The target was an AraC family transcriptional regulator from Comamonadaceae, possibly a single domain of it.

Target sequence: MALVEDLSVFLADFGESATLAGAPVRVIFDAPGGQFGGISATQPQVTIATASVPASYLDAVLVIPGRGSFSVSEHLPDGTGMSVLLLAAA

Starting nanobody, numbered sequentially along the chain: QVQLQESGGGLVQAGGSLRLSCAVSGISFIINTMYWYRQAPGKQRELVAIILSDGTPKYADSAKGRFTISRDNTKNTVYLQMDNLKPEDTAVYYCNAVALRRYYWGQGTQVTVSS

Backbone model:
Amino acid sequence: MALVEDLSVFLADFGESATLAGAPVRVIFDAPGGQFGGISATQPQVTIATASVPASYLDAVLVIPGRGSFSVSEHLPDGTGMSVLLLAAA
Amino acid sequence: QVQLQESGGGLVQAGGSLRLSCAVSGISFIINTMYWYRQAPGKQRELVAIILSDGTPKYADSAKGRFTISRDNTKNTVYLQMDNLKPEDTAVYYCNAVALRRYYWGQGTQVTVSS
């Protein structure tokens, strides 16, 4: 109960508005800066509430105004009510 | 193999300070978002702070004004500076991150704040 409320406040304060499969969501976006030339480069990702992720998330379209459209390639819940979505270009 | 190792915990009096570190090994690239969580006895693990790949910090309300998250990408290490500690901050502190399409958690470091 308190954990869920803290997460929603956190995303409301520090996230940005987006749509996921057409539904409004709040996300924290992070994309690789390209600082290292390793063979396992990081993908763009968002932090999102687990409850905001639809069951049919694979290839769902995430639209973030000002950043573009992405397809969801992976959903990684952390067990605390937060998830990371790994993104590919849409 | 990717590993996250927390350090810097200990026993401190209320009002004191500690600096936690989370060293990432087993990869040759910078991890994107790094997270600090904590878990007090009998409670669920809770988010404390997030730091983005470009160094931008985000803080839970419980940490604002007292904790500072930072990162050194040349060492693949994240820090949590904790000031003005209170007994309520007593917990095991964990770092985590997503890498190679999986979550990785450290083993945790104990922080105990006595009154």

All structures and effects here were computed by prediction, and none was measured in a lab.

Trial 1 made two binder edits, S28→V and S53→R. S28 had no lasting contact with the target, while S53 hydrogen-bonded to target D30 and the backbone of target A31. The predicted effect was negative, and the starting design remained the current lead. The variant could not be placed reliably. A long arginine may not fit where serine made short polar contacts, though neither edit was tested alone.

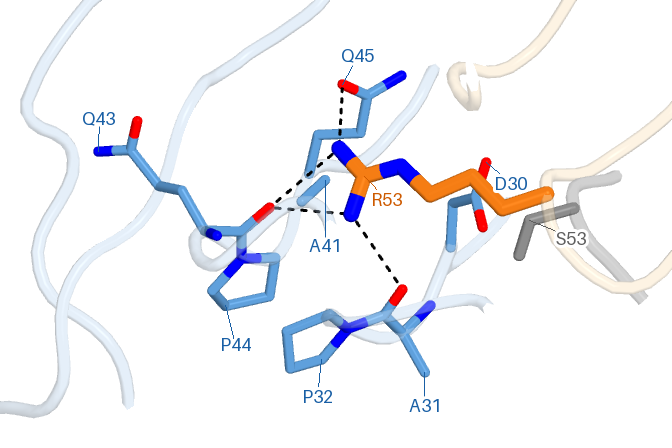
S53→R near target D30, A31 and Q45, with the old side chain gray, the new one orange and target residues blue. Throughout, dashed lines are the polar contacts of just the one model drawn; the text follows the consensus of the predictions, so the two can differ.

Trial 2 made the edit Y59→P in CDR2, where the tyrosine only grazed target F10 and F14. The predicted effect was positive, and this variant became the current lead. Proline rested against target F14. Its ring may have suited that aromatic surface or stiffened the local backbone, but so small a contact change left the reason uncertain.

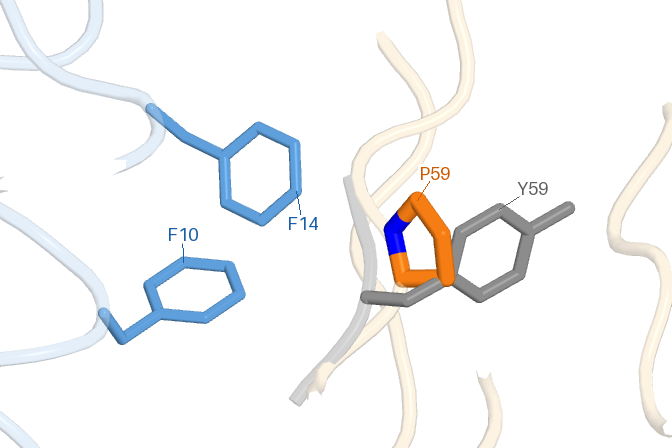
Y59→P beside target F10 and F14.

Trial 3 combined N32→L with L52→N. Binder N32 hydrogen-bonded to target T42, Q45 and the Q43 backbone, and L52 lay against target I28 and D30. The pair had a negative predicted effect and was dropped. L32 made no lasting contact, while N52 bonded to the backbone of target F29 and still touched D30. The binder shifted, and its T33 lost a backbone hydrogen bond to target D30. New contacts elsewhere apparently did not compensate.

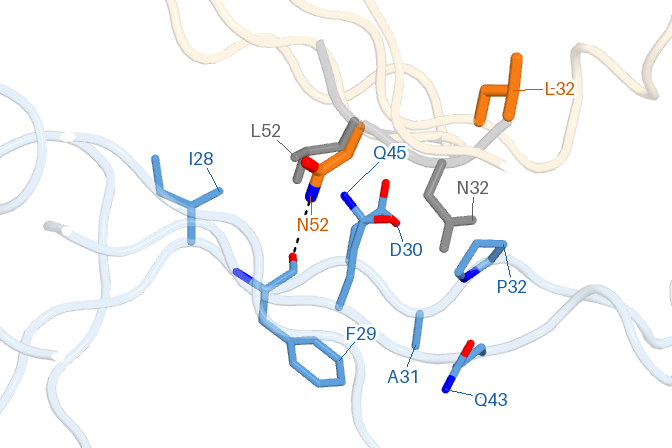
N32→L and L52→N among target I28, F29, D30 and Q45.

Trial 4 paired T33→D with L52→Q. Binder T33 hydrogen-bonded to target D30 and Q45, and L52 touched target I28 and D30. The predicted effect was strongly negative, so the current lead stood. No trustworthy binding arrangement emerged. An aspartate facing target D30 would bring negative charges together, a plausible cause, although the glutamine may also have contributed.

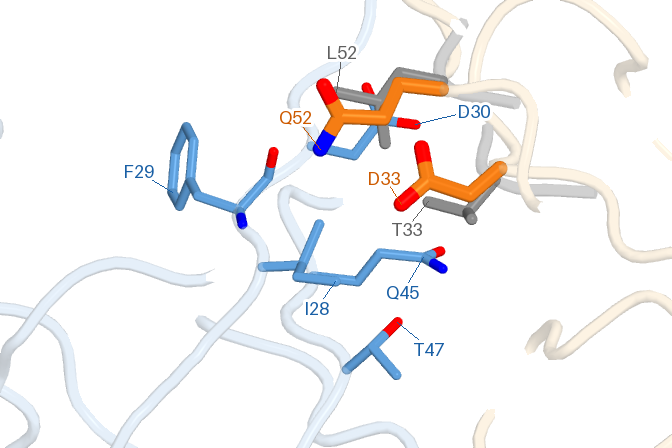
T33→D and L52→Q, overlaid on the earlier design's pose, near target I28, D30 and Q45.

Trial 5 tested F29→Y in CDR1, where the phenylalanine leaned on target A41 and T42. The predicted effect was neutral, and the edit was not kept. Tyrosine still met target T42, suggesting that the ring served much the same role with or without a hydroxyl.

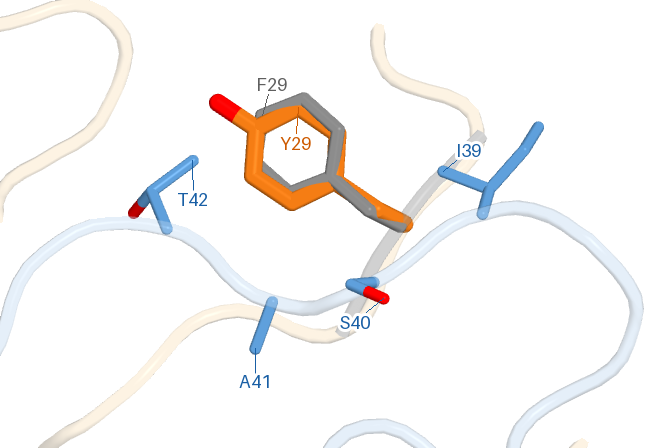
F29→Y near target A41 and T42.

Trial 6 made the edit P59→I, replacing the proline that sat against target F14. With a neutral predicted effect, the current lead was retained. Isoleucine only brushed target F10 and F14, so neither proline's rigidity nor its closer contact seemed essential.

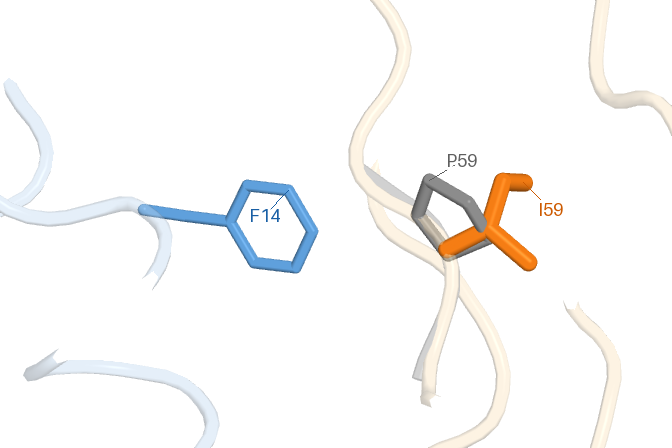
P59→I beside target F14.

Trial 7 tried M34→R, at a CDR1 position with no persistent target contact. The predicted effect was neutral, and methionine stayed. Arginine did not engage the target either. This position usually faces the nanobody's core, so an unchanged interface said little about whether the fold would tolerate a charge there.

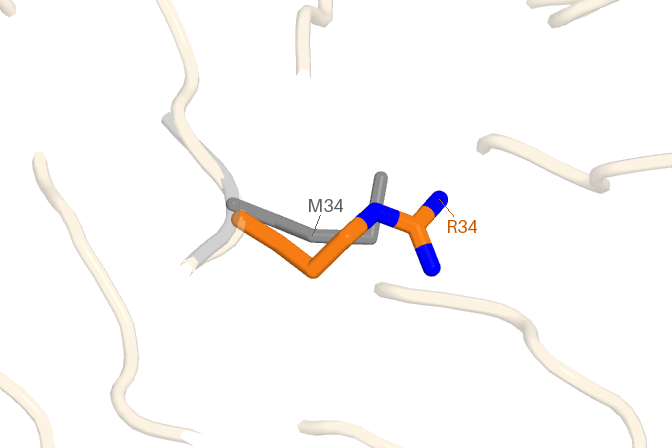
M34→R, with no target residue near enough to be drawn.

Trial 8 combined F29→Y and L52→N. Binder F29 touched target A41 and T42, and L52 touched target I28 and D30. The predicted effect came out negative, and both edits were set aside. Y29 contacted target I39 and T42, while N52 bonded to the target F29 backbone but left I28. Binder K58 also lost its hydrogen bond to the backbone of target F14. Since F29→Y alone had been neutral, the cost probably came from L52→N or from the combination.

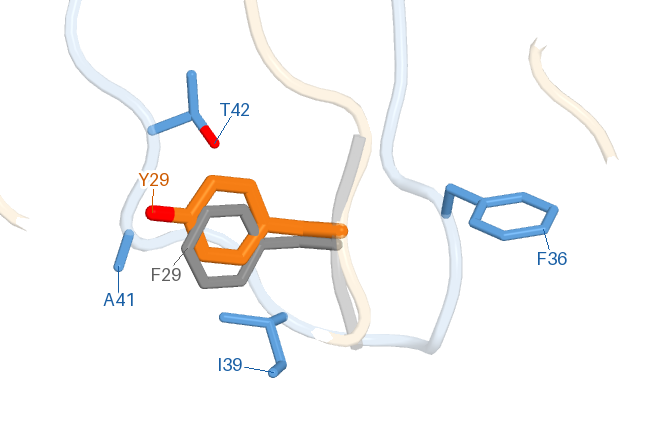
F29→Y near target F36, I39, A41 and T42.

Trial 9 joined L52→N to K58→F. L52 lay on target I28 and D30, while K58 lay along target F14 and bonded to its backbone. Together they had a neutral predicted effect, leaving the current lead in place. N52 again bonded to the target F29 backbone, and F58 settled against target F10, F14 and I28. The new ring may have replaced the nonpolar contact with target I28 that leucine had supplied.

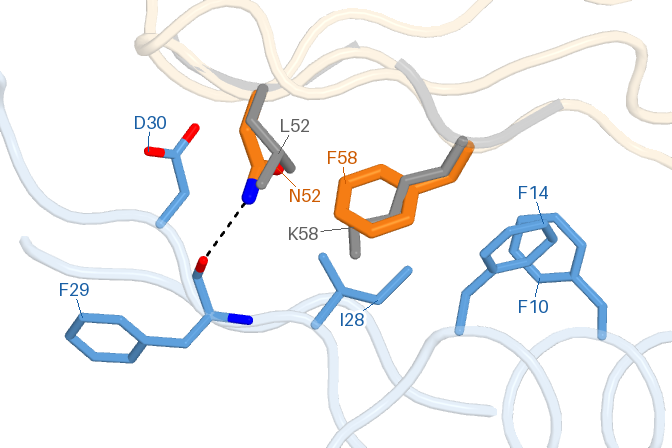
K58→F and L52→N among target F10, F14, I28, F29 and D30.

Trial 10 made the edits P57→G in CDR2 and Y103→I in CDR3. P57 had no regular target contact, whereas Y103 covered target L76, P77, D78 and V84. The predicted effect was positive, and both edits entered the current lead. G57 grazed target F14, and I103 kept the contacts with target L76, P77 and D78. Binder Y35 gained contact with target M82 and binder Y37 a hydrogen bond to target T80, while binder P59 left target F14. A smaller residue at 103 or a more flexible CDR2 might have let the binder settle better, but the two could not be separated.

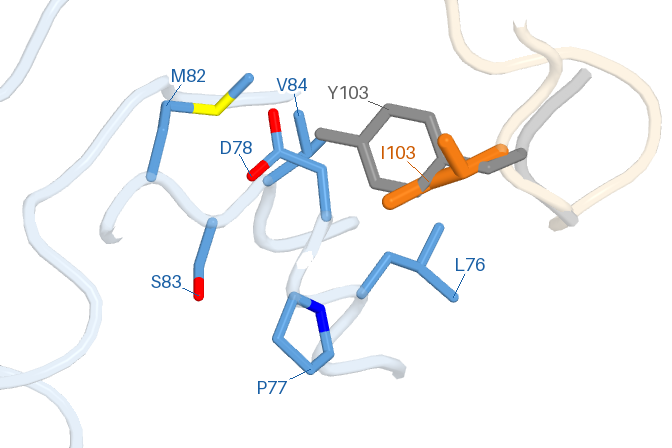
Y103→I near target L76, P77, D78 and V84.

Trial 11 brought together F29→Y and N32→L. In the current lead, F29 touched target I39 and A41, and N32 hydrogen-bonded to target Q45 and the Q43 backbone. A positive predicted effect made this variant the current lead. Y29 met target T42, and L32 nestled among target D30, A31, P32, T42 and Q45. Binder N96 also gained a hydrogen bond to target D78. Leucine's broad contact may have outweighed the lost polar bonds, although the edit was not isolated. It had found no such seat in trial 3, so its value seemed to depend on the surrounding residues.

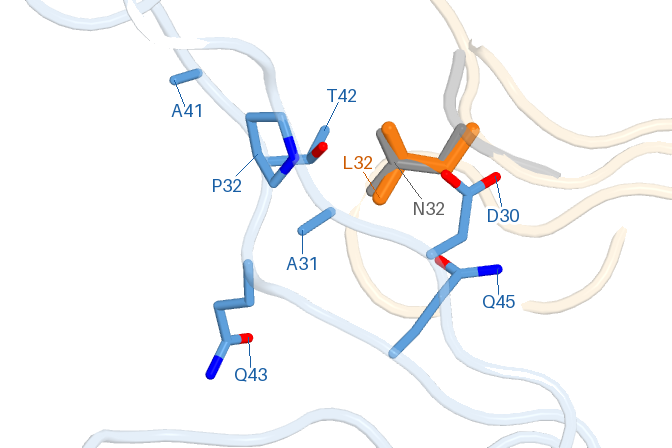
N32→L among target D30, A31, P32, T42 and Q45.

Trial 12 paired I31→V with L52→N. Binder I31 made no consistent target contact, and L52 now touched target F14 and D30. The predicted effect was neutral, and neither edit was carried forward. V31 stayed out of the interface, while N52 kept leucine's contacts and bonded to the target F29 backbone. That extra bond brought no evident benefit, perhaps because burying a polar group has its own cost.

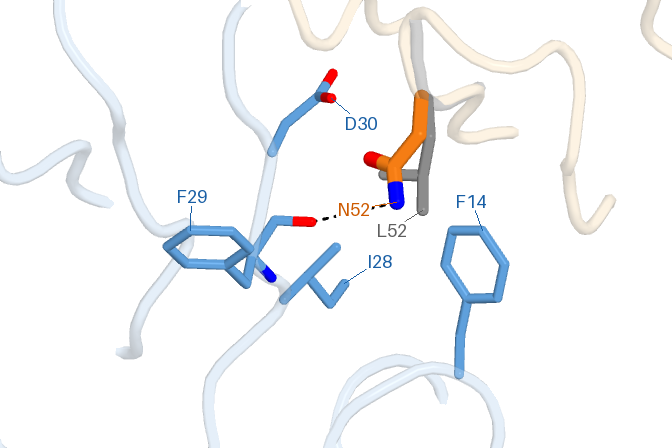
L52→N near target F14, I28, F29 and D30.

Trial 13 tested Y35→V with I50→D. Binder Y35 hydrogen-bonded to target T47 and touched M82, while I50 pressed against target F10 and F14. The predicted effect was strongly negative, and the current lead was unchanged. The variant had no dependable placement on the target. Valine lacked tyrosine's reach and hydroxyl, and aspartate would put a charge against aromatic rings, so either could have been responsible.

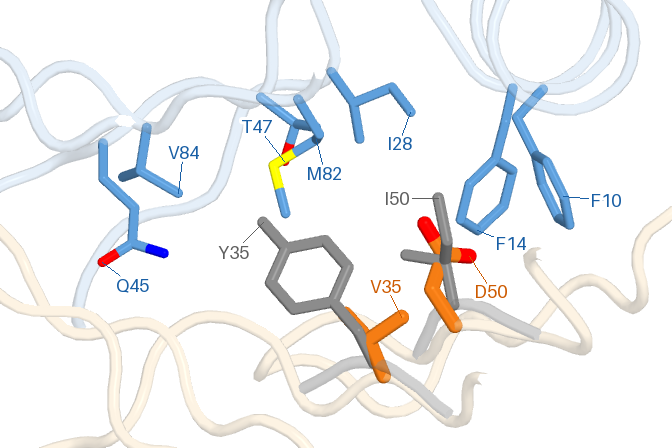
I50→D and Y35→V, overlaid on the earlier design's pose, near target F10, F14, T47 and M82.

Trial 14 combined T56→I and P59→Y. T56 touched target F14, and P59 by now only skimmed target F10. The pair was neutral in its predicted effect and was not adopted. I56 lost touch with the target, Y59 lightly met target F10 and F14, and nearby contacts were traded. Restoring tyrosine here carried no visible cost, so the benefit of proline in trial 2 may have depended on that earlier setting.

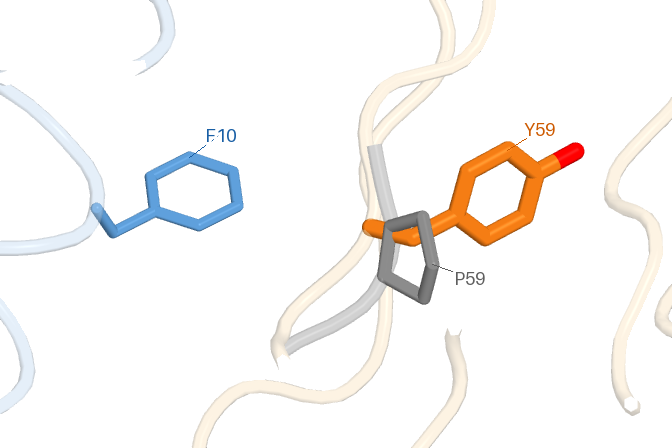
P59→Y beside target F10.

Trial 15 made the edits T33→A and I50→V. T33 bonded to target D30 through both backbone and side chain, and I50 contacted target F10 and F14. Here the predicted effect was negative, so the current lead held. A33 kept only the backbone bond, while V50 still reached both rings. Binder K58 lost a salt bridge to target D13, and binder Y35 lost contact with target M82. The missing threonine hydroxyl was a likely cause, though the smaller valine may also have loosened the fit.

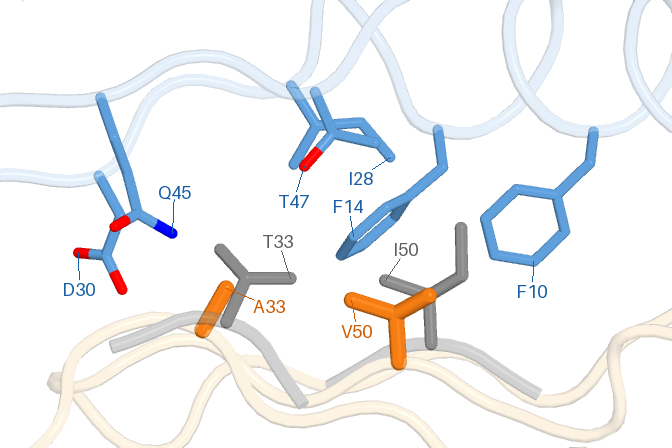
T33→A and I50→V near target F10, F14, D30 and Q45.

Trial 16 paired Y29→L with Y35→W. Y29 rested on target T42, and Y35 bonded to target T47 and touched M82. The predicted effect was strongly negative, and the variant was discarded. L29 made no lasting contact, and W35 touched target T47 and V84 without the hydrogen bond. Binder L32 also came away from target D30, A31 and P32. The bulkier tryptophan or the loss of the ring at 29 may have unseated CDR1.

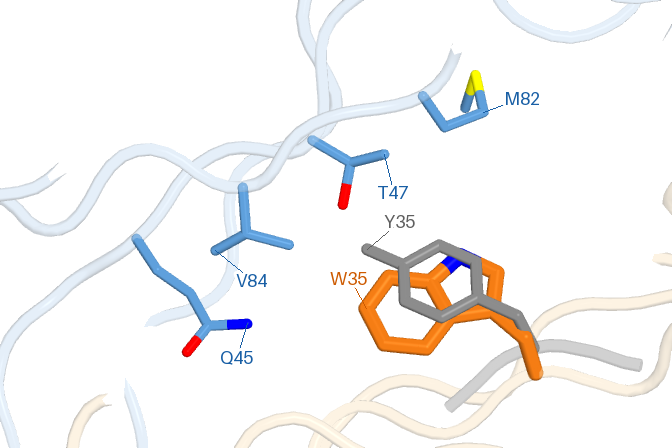
Y35→W near target Q45, T47, M82 and V84.

The best design overall was the one from trial 11, carrying F29→Y, N32→L, P57→G, Y59→P and Y103→I. Its predicted interface was confident and far better than that of the starting design.

Final sequence: QVQLQESGGGLVQAGGSLRLSCAVSGISYIILTMYWYRQAPGKQRELVAIILSDGTGKPADSAKGRFTISRDNTKNTVYLQMDNLKPEDTAVYYCNAVALRRIYWGQGTQVTVSS

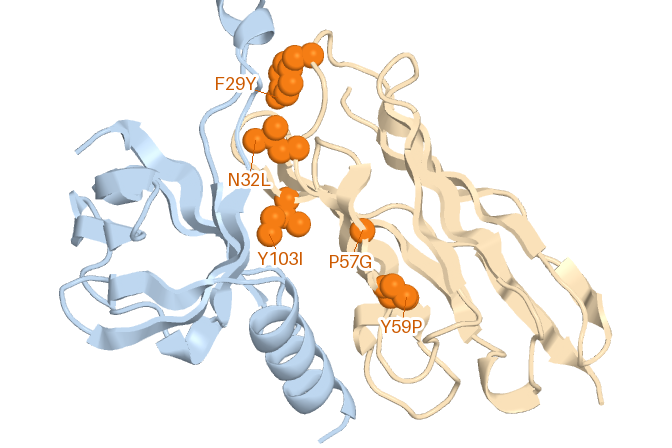
The whole final complex, with the target pale blue, the binder pale orange and side chains that differ from the start as orange spheres.

The predictions favored small hydroxyl side chains at binder T33 and S53, bonding to target D30, and tyrosines at binder 35 and 37, reaching target T47, D78 and T80. They favored nonpolar cover for target F10 and F14, supplied by binder L47, I50 and L52, and for target L76, supplied by binder V98 and I103. In CDR1, the best combination was an aromatic ring at 29 with leucine at 32. Salt bridges from binder K58 to target D13 and binder R101 to target E74 completed the modelled interface, although R101, like Y37, L47 and V98, was never varied.

The predictions disfavored variants with an acid at binder 33 or 50, arginine at 53, alanine at 33, or valine or tryptophan at 35. Each of these came with a second edit, so the individual warnings remained inferences. Asparagine at binder 52 never appeared in an improved design, despite its added hydrogen bond.